User: The target is a Sordariales Ubiquitin 3 binding protein But2 C-terminal domain-containing protein.

Target sequence: MHLNTIPTLLLAALTTAPLTTAIPLNTRQPSSSNPTCTHIQPTPSPPRLDLINRPDLSTITTQTLTFNLPSSSSTGPCTLRAHFPPHWEVYDSRVEAGGAPLVVNVFDVDGSGSGGSGGSGALVGSVQFADADADANAAAERDRIVTVGSLACRESMSFRFELASDSIGEVGFVQGYDAGLGVEGGLEVVFGESC

Starting antibody Fv, with heavy (HC) and light (LC) chains each numbered sequentially: VH: EVQLVESGGGLVQPGGSLKLSCAASGFTFSDYGMNWVRQAPGKGLEWVARIRDKGYNYDTYYADSVKDRFTISRDDSKNTAYLQMNNLKTEDTAVYYCARKLLGPFGGLDYWGQGTLVTVSS VL: QTVVTQEPSLTVSPGGTVTLTCGSSTGAVAGRNAANWVQQKPGQAPRGLIGSTDERLSGTPARFSGSLLGGKAALTLSGVQPEDEAEYYCLLIYRFIWVFGGGTKLTVL

A model of the two together, with the target as the first chain:
Amino acid sequence: MHLNTIPTLLLAALTTAPLTTAIPLNTRQPSSSNPTCTHIQPTPSPPRLDLINRPDLSTITTQTLTFNLPSSSSTGPCTLRAHFPPHWEVYDSRVEAGGAPLVVNVFDVDGSGSGGSGGSGALVGSVQFADADADANAAAERDRIVTVGSLACRESMSFRFELASDSIGEVGFVQGYDAGLGVEGGLEVVFGESC
Amino acid sequence: EVQLVESGGGLVQPGGSLKLSCAASGFTFSDYGMNWVRQAPGKGLEWVARIRDKGYNYDTYYADSVKDRFTISRDDSKNTAYLQMNNLKTEDTAVYYCARKLLGPFGGLDYWGQGTLVTVSS
Amino acid sequence: QTVVTQEPSLTVSPGGTVTLTCGSSTGAVAGRNAANWVQQKPGQAPRGLIGSTDERLSGTPARFSGSLLGGKAALTLSGVQPEDEAEYYCLLIYRFIWVFGGGTKLTVL
């Protein structure tokens, strides 16, 4: 028998991560066709975020997403967030019925980056992806943004997602293009004007 | 290694009742959600009911066609899932399979039993 | 009433490639529907092949792959073997309601 009861902390150091240029007015990268927000998808883009924290069942998972910015994008703050277009379903199964939505902790695994955030695996933010009323999210006619946190832009940014230790259950949603809705959604890194 | 064995099928008149069992071995039964799926003779598969593990308070879900007539349950100490079928109708005639669900929001049905035949006929 | 639609039958030569599709009456199939593919050989119990749209389940040969294609879930068999002759069911998840397609009878000739 091999134990999977201890959370796996995936510390992936990108030892060659380039420095970001952080000069306020001169650090912003222009968008492609409109000087607005630039949206970066993870590379490779997984089909879903899928997190489990069931220590009672010896099953605790993490997931790491990597975002690669263009080499000329040494700009101001990069924001990690989830964008849920209208009708984007977020699965949130809680062991404690009637409790608040599960909390996901997100860590910057590249501790060698220019941010100097206290080393590898530094906490970027803690978020609830599901609304307290998950059915309302599925019926909502407006976009929903869940901001994880902001940090210095780097050419390669890797984040580890895991449920908080006291958040017992499962969280998941589609990542990337949803053909049924005809739009992209899920986790993204954004930078630039009007983000 | 993983085995699911259904039993309790048989011939019953319309309006009657049956209770099916699904005995599990080769894995930690209490860790998994369980499902019943049926197949009418010469027809395809139809999902019937689902029961979650203890951590999700054994929550249950049913297809509309069986709601209020069928009850899924489990006894983790016996490694067994059950399907209580009441007020049976001729359209309930089918082979009934149990299937194990993998953990995770998107987890699939990986292992299935061999099925037990229920015939509802006057 | 939600209906999941599959080709009733398909034929492929040994070593060939075939793609089975799975459509939804509610619109384009997406990752949120967590498509499952289940194989049932004649006279046998069903067996899970693919879960979560594209994840091979235990024991599933690498020649089976799952994807989304043209607004449908798809099961692609590359290098089809005679033992792949079977009926293939897709299952789509709509939150807590699970709906099977009618099945595709694959003949290997």

Reply: Every structure and binding effect discussed here is a computer prediction, not a measurement.

User: What does LC F96->R do in the first trial?

Reply: It leaves the design about level by the score, so the starting sequence remains the template. In CDR-L3, the phenylalanine only grazes target Y91, and the arginine only grazes target T5. The binder shifts and LC R32 loses its packing against target E89, at no evident net cost.

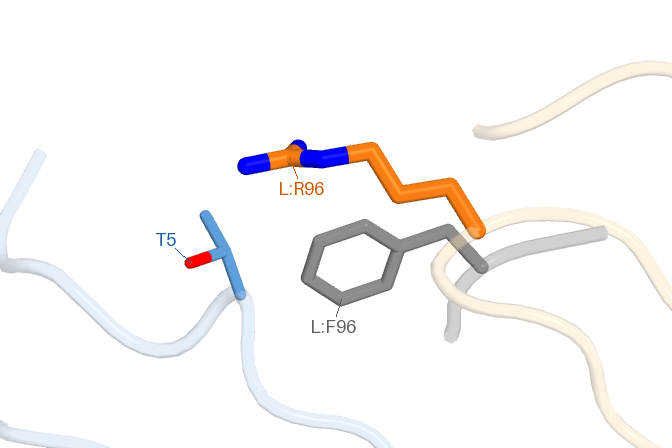
LC F96->R near target T5, with the old binder laid onto the new pose, the old side chain gray, the new one orange and the target blue. In every panel, a dashed line is a polar contact in that particular model; only those that persist from model to model count as bonds in the text.

User: And LC A30->S?

Reply: This is a better predicted binder and becomes the template. The CDR-L1 alanine lightly touches target D178, A179 and G180, whereas serine packs against D178 and hydrogen-bonds to it. The gain probably comes from offering this acidic loop residue a hydroxyl while adding little bulk.

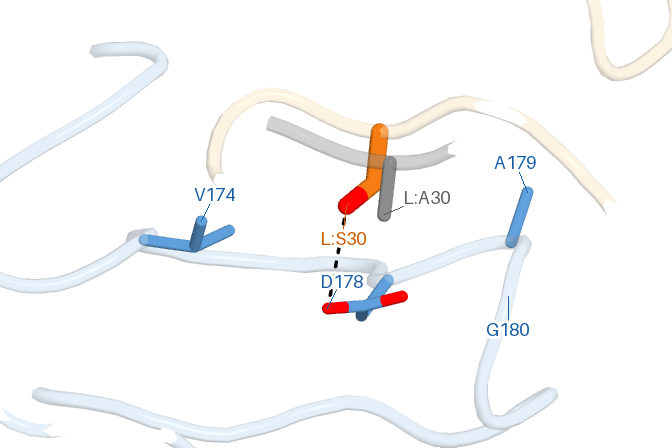
LC A30->S with target V174, D178, A179 and G180.

User: What about HC L109->I + LC S30->A?

Reply: The pair is far inferior by the score and is dropped. No reliable pose emerges. Restoring alanine removes the hydroxyl that bonds to target D178, but the starting design docks with that same alanine. This points to HC L109->I as the larger problem. That leucine has no steady target contact, so a beta-branched replacement may disturb the base of CDR-H3.

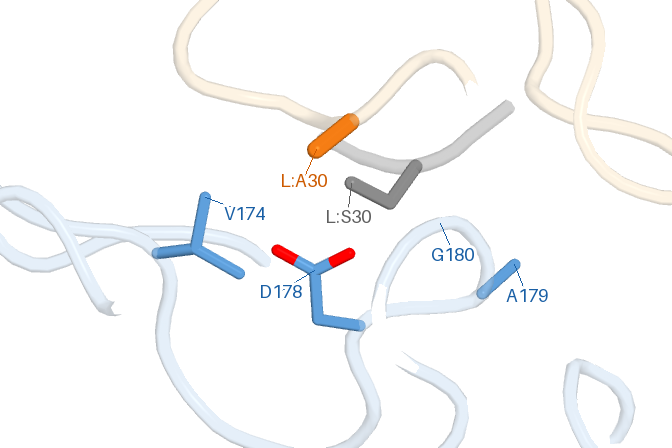
LC S30->A beside target V174, D178, A179 and G180.

User: How does HC L103->Y fare?

Reply: By the model, it is much less likely to bind, and the template stands. This CDR-H3 leucine nestles against target I52, R54, L57, T59 and E170. With tyrosine, the binder cannot be placed with confidence, which suggests that the site has too little room for a long, rigid side chain.

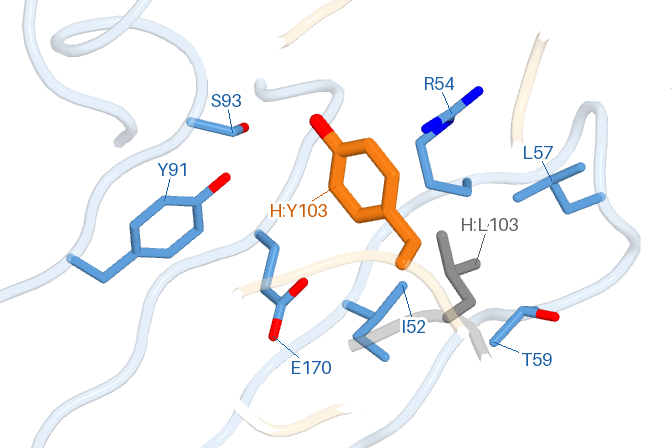
HC L103->Y among target residues including I52, R54, L57, T59 and E170.

User: What comes of HC R50->H + LC N33->G?

Reply: The result is superior by the score, and both substitutions enter the template. Neither residue at HC 50 contacts the target steadily, nor does LC N33, while the new glycine just brushes target V174. The pose shifts, however: LC S52 now packs against target R48, and LC Y94 gains packing and a hydrogen bond with target E89. Smaller residues may let the binder settle differently, though neither substitution can be credited alone.

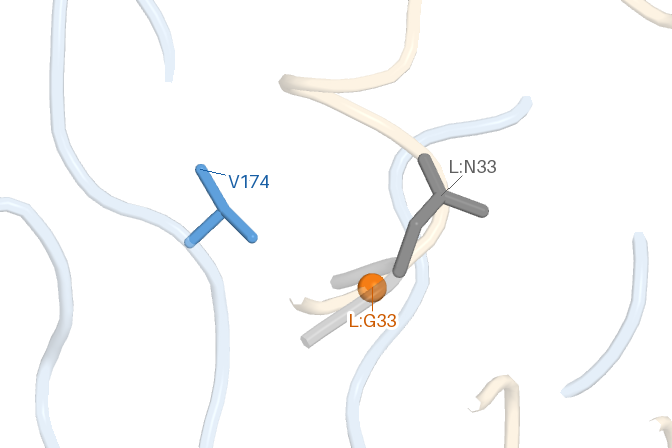
LC N33->G near target V174, with the old binder laid onto the new pose.

User: What happens with HC Y56->V?

Reply: It makes a far poorer predicted binder, so tyrosine stays. From CDR-H2, that tyrosine lies against target R54, S93, R94, V95 and E170 and hydrogen-bonds to E170. The valine variant has no dependable pose, plausibly because it lacks both the broad ring and the hydroxyl.

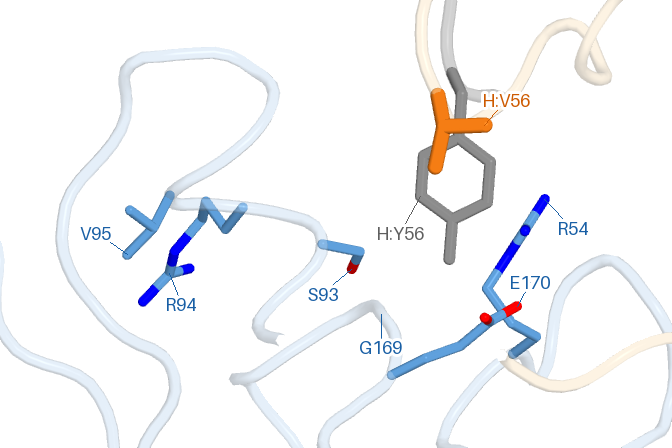
HC Y56->V with target R54, S93, R94, V95, G169 and E170.

User: And the trial of HC D53->W + LC S30->K?

Reply: Binding is much less likely, by the model, and neither is kept. In the template, HC D53 forms a salt bridge with target R54, while LC S30 now only skims target V174 and D178. The variant's placement is uncertain. Trading a salt bridge for a bulky ring is a plausible cause, but the lysine may contribute too.

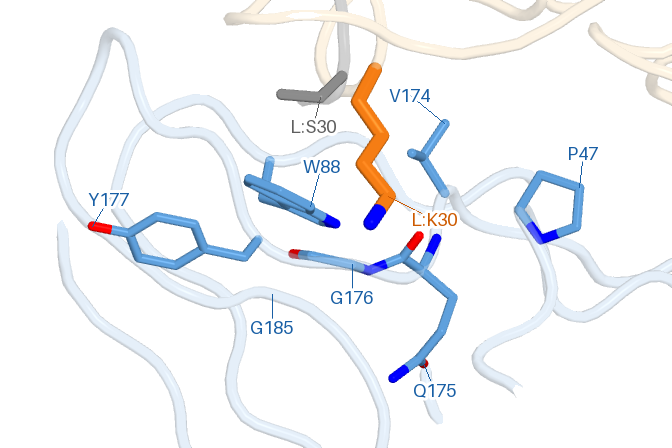
LC S30->K, with the variant laid onto the earlier design's pose, near target residues including V174, Q175 and Y177.

User: What does HC L103->Y do on the current template?

Reply: It is again far inferior by the score, and leucine is retained. Leucine still rests against target I52, R54, L57, T59 and E170, and tyrosine again yields no trustworthy pose. The substitutions adopted in between apparently do nothing to accommodate it.

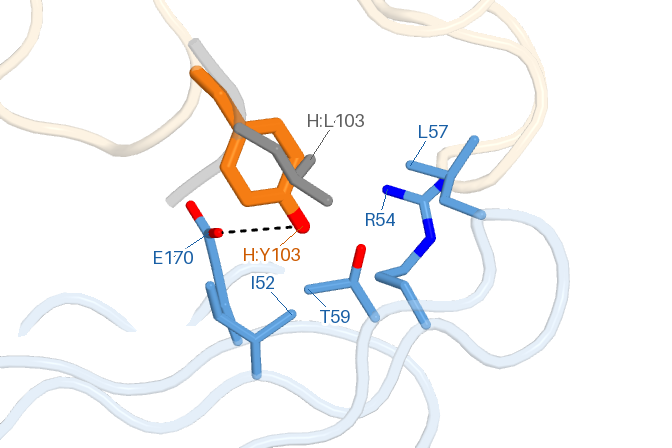
HC L103->Y with target I52, R54, L57, T59 and E170.

User: How about HC L103->H + LC G31->S?

Reply: This variant is about as likely to bind, by the model, so the template is unchanged. In a shifted pose, histidine only lightly touches target I52, L57, T59 and E170, where leucine packs. LC G31 grazes target H87, W88 and E89, and serine holds no steady contact. The thinner contacts do not explain the even result, but histidine may be tolerated because it is smaller than tyrosine.

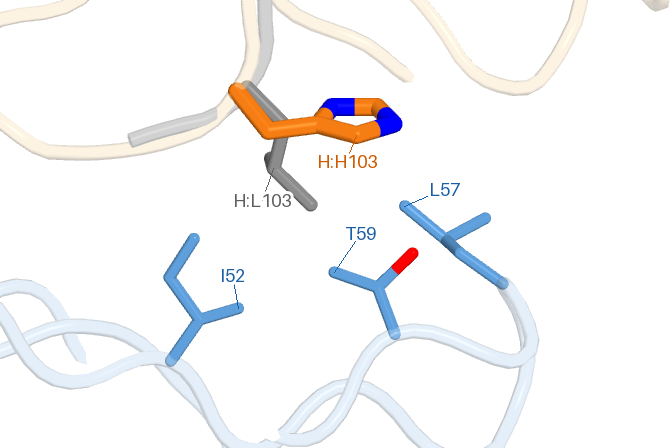
HC L103->H near target I52, L57 and T59, with the old binder laid onto the new pose.

User: What is the effect of HC G55->V?

Reply: The design becomes a much poorer predicted binder and is set aside. This CDR-H2 glycine makes only glancing contact with target R54 and V95, yet valine leaves no convincing pose. The loop may need a backbone shape that favors glycine, or there may be no space for a branched side chain.

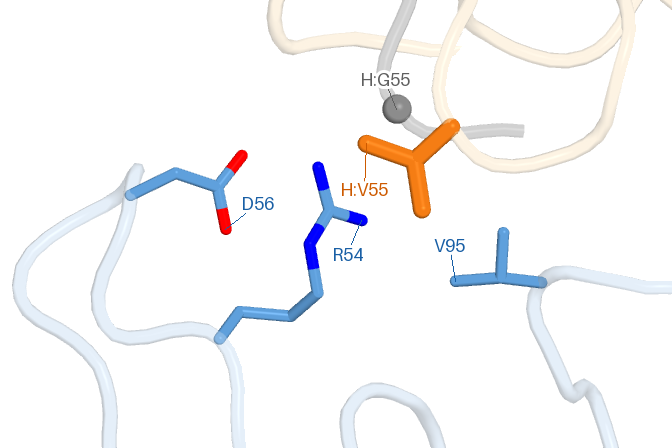
HC G55->V beside target R54, D56 and V95.

User: And LC V29->S?

Reply: By the model, this one is more likely to bind, and it becomes the template. Valine has no steady target contact, and serine just reaches target D178. The pose shifts, bringing LC T53 against target P47. The benefit may therefore be indirect, with a smaller, polar residue changing how CDR-L1 sits.

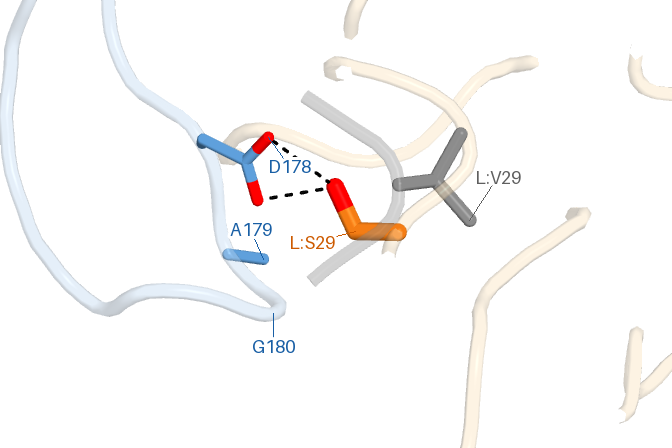
LC V29->S with target D178, A179 and G180.

User: What does LC R32->Y give?

Reply: It gives a comparable predicted binder, and the template keeps arginine. That CDR-L1 residue brushes target H87, E89, V174 and D178. Tyrosine packs against target D178 and hydrogen-bonds to the backbone of Y177 and D178. As the pose shifts, though, packing is lost between LC D54 and target P47 and between LC Y94 and target E89, so gains and losses seem to cancel.

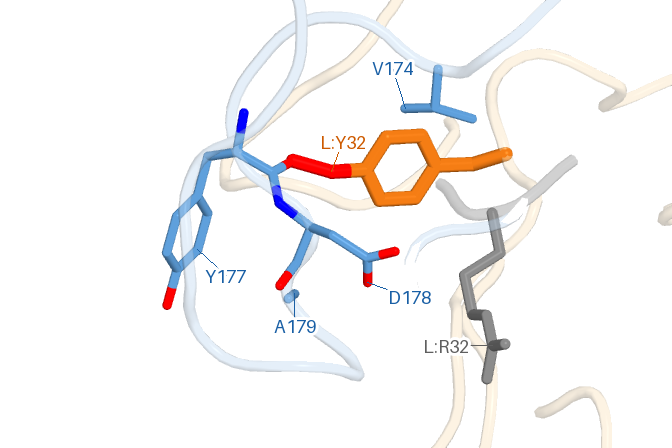
LC R32->Y near target V174, Y177, D178 and A179, with the old binder laid onto the new pose.

User: How does LC S52->Y turn out?

Reply: It is inferior by the score and is not adopted. Both residues at this CDR-L2 position pack against target R48 and make a backbone hydrogen bond to it. But the binder shifts: HC L103 loses its packing with target R54 and E170, and HC P105 with target V171. The larger ring seems to keep the local contact at the expense of CDR-H3.

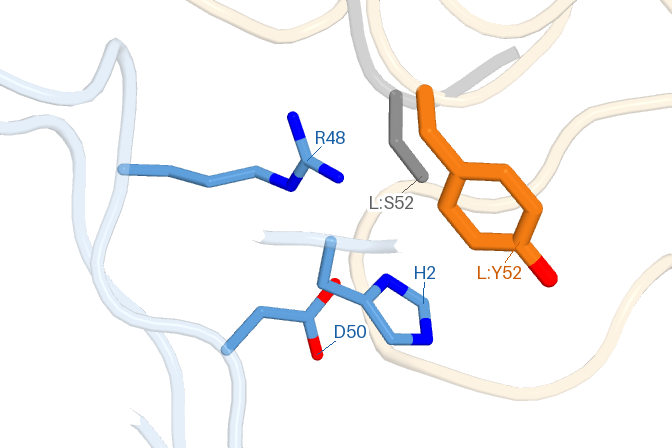
LC S52->Y with target H2, R48 and D50.

User: What about HC R52->D?

Reply: That is a poorer predicted binder, so arginine remains. This CDR-H2 arginine hydrogen-bonds to target Y91 and S93 and forms a salt bridge with E170. Aspartate holds no steady contact, presumably because it is short and shares the glutamate's charge. The shifted pose also costs HC P105 its packing with target V171, and LC R95 its salt bridge with target E89.

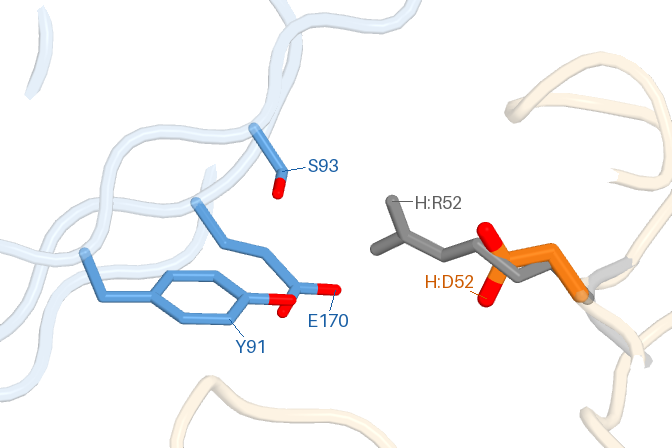
HC R52->D with target Y91, S93 and E170.

User: And HC Y56->H + LC G31->A?

Reply: By the score it is far inferior, and the template holds. Histidine offers a hydrogen bond to target S93 in place of tyrosine's broad packing and bond to target E170. Alanine loses glycine's faint touch on target V174 and D178. The pose shifts, breaking the salt bridge from HC R52 to target E170 and the packing of HC L103 against target I52 and R54. Given the valine result, losing tyrosine is the likelier cause, although alanine is not tested alone.

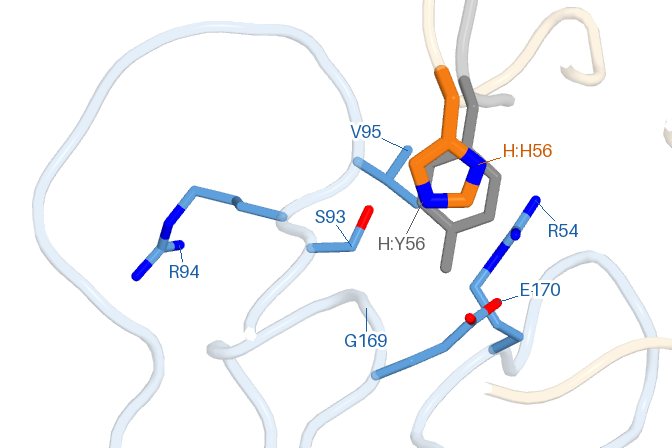
HC Y56->H with target R54, S93, R94, V95, G169 and E170.

User: Which design is best overall?

Reply: The template carrying HC R50->H + LC V29->S + LC A30->S + LC N33->G is best. It is a far better predicted binder than the start, with a confidently modelled interface.

Its sequence: VH: EVQLVESGGGLVQPGGSLKLSCAASGFTFSDYGMNWVRQAPGKGLEWVAHIRDKGYNYDTYYADSVKDRFTISRDDSKNTAYLQMNNLKTEDTAVYYCARKLLGPFGGLDYWGQGTLVTVSS VL: QTVVTQEPSLTVSPGGTVTLTCGSSTGASSGRGAANWVQQKPGQAPRGLIGSTDERLSGTPARFSGSLLGGKAALTLSGVQPEDEAEYYCLLIYRFIWVFGGGTKLTVL

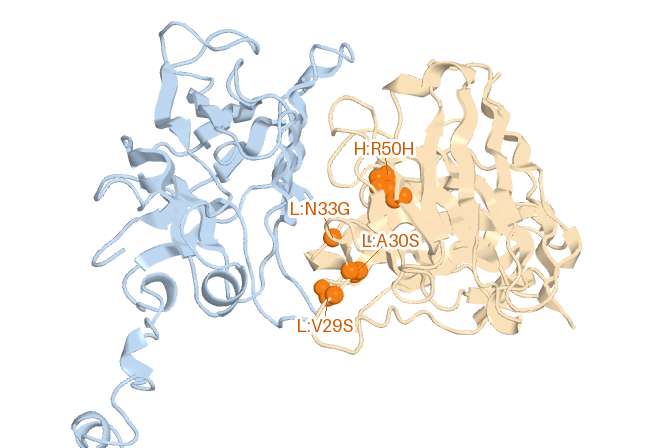
The whole final complex, with the target pale blue, the binder pale orange and side chains that differ from the start as orange spheres.

User: What does this target want from a binder?

Reply: The predictions favor a heavy chain fitted closely around target R54 and E170. That means a long, positive arginine at HC 52, a tyrosine ring and hydroxyl at HC 56, glycine at HC 55 and probably an acid at HC 53. Leucine suits HC 103, against target I52 and L57, although histidine appears tolerated. HC P105 and F106, which are never varied, cover the target strand around G172.

On the light chain, the modelled interface pairs acidic LC D54 and E55 with target R48, and LC Y94 and R95 with target E89. The predictions favor small residues in CDR-L1: serine at LC 29 and 30, and glycine at LC 33 together with histidine at HC 50. None of these is a main contact in the final complex, so they may act by adjusting the fit.

The substitutions to avoid, by the model, are tyrosine at HC 103 or LC 52, valine at HC 55, a smaller residue at HC 56, charge reversal at HC 52 and probably isoleucine at HC 109.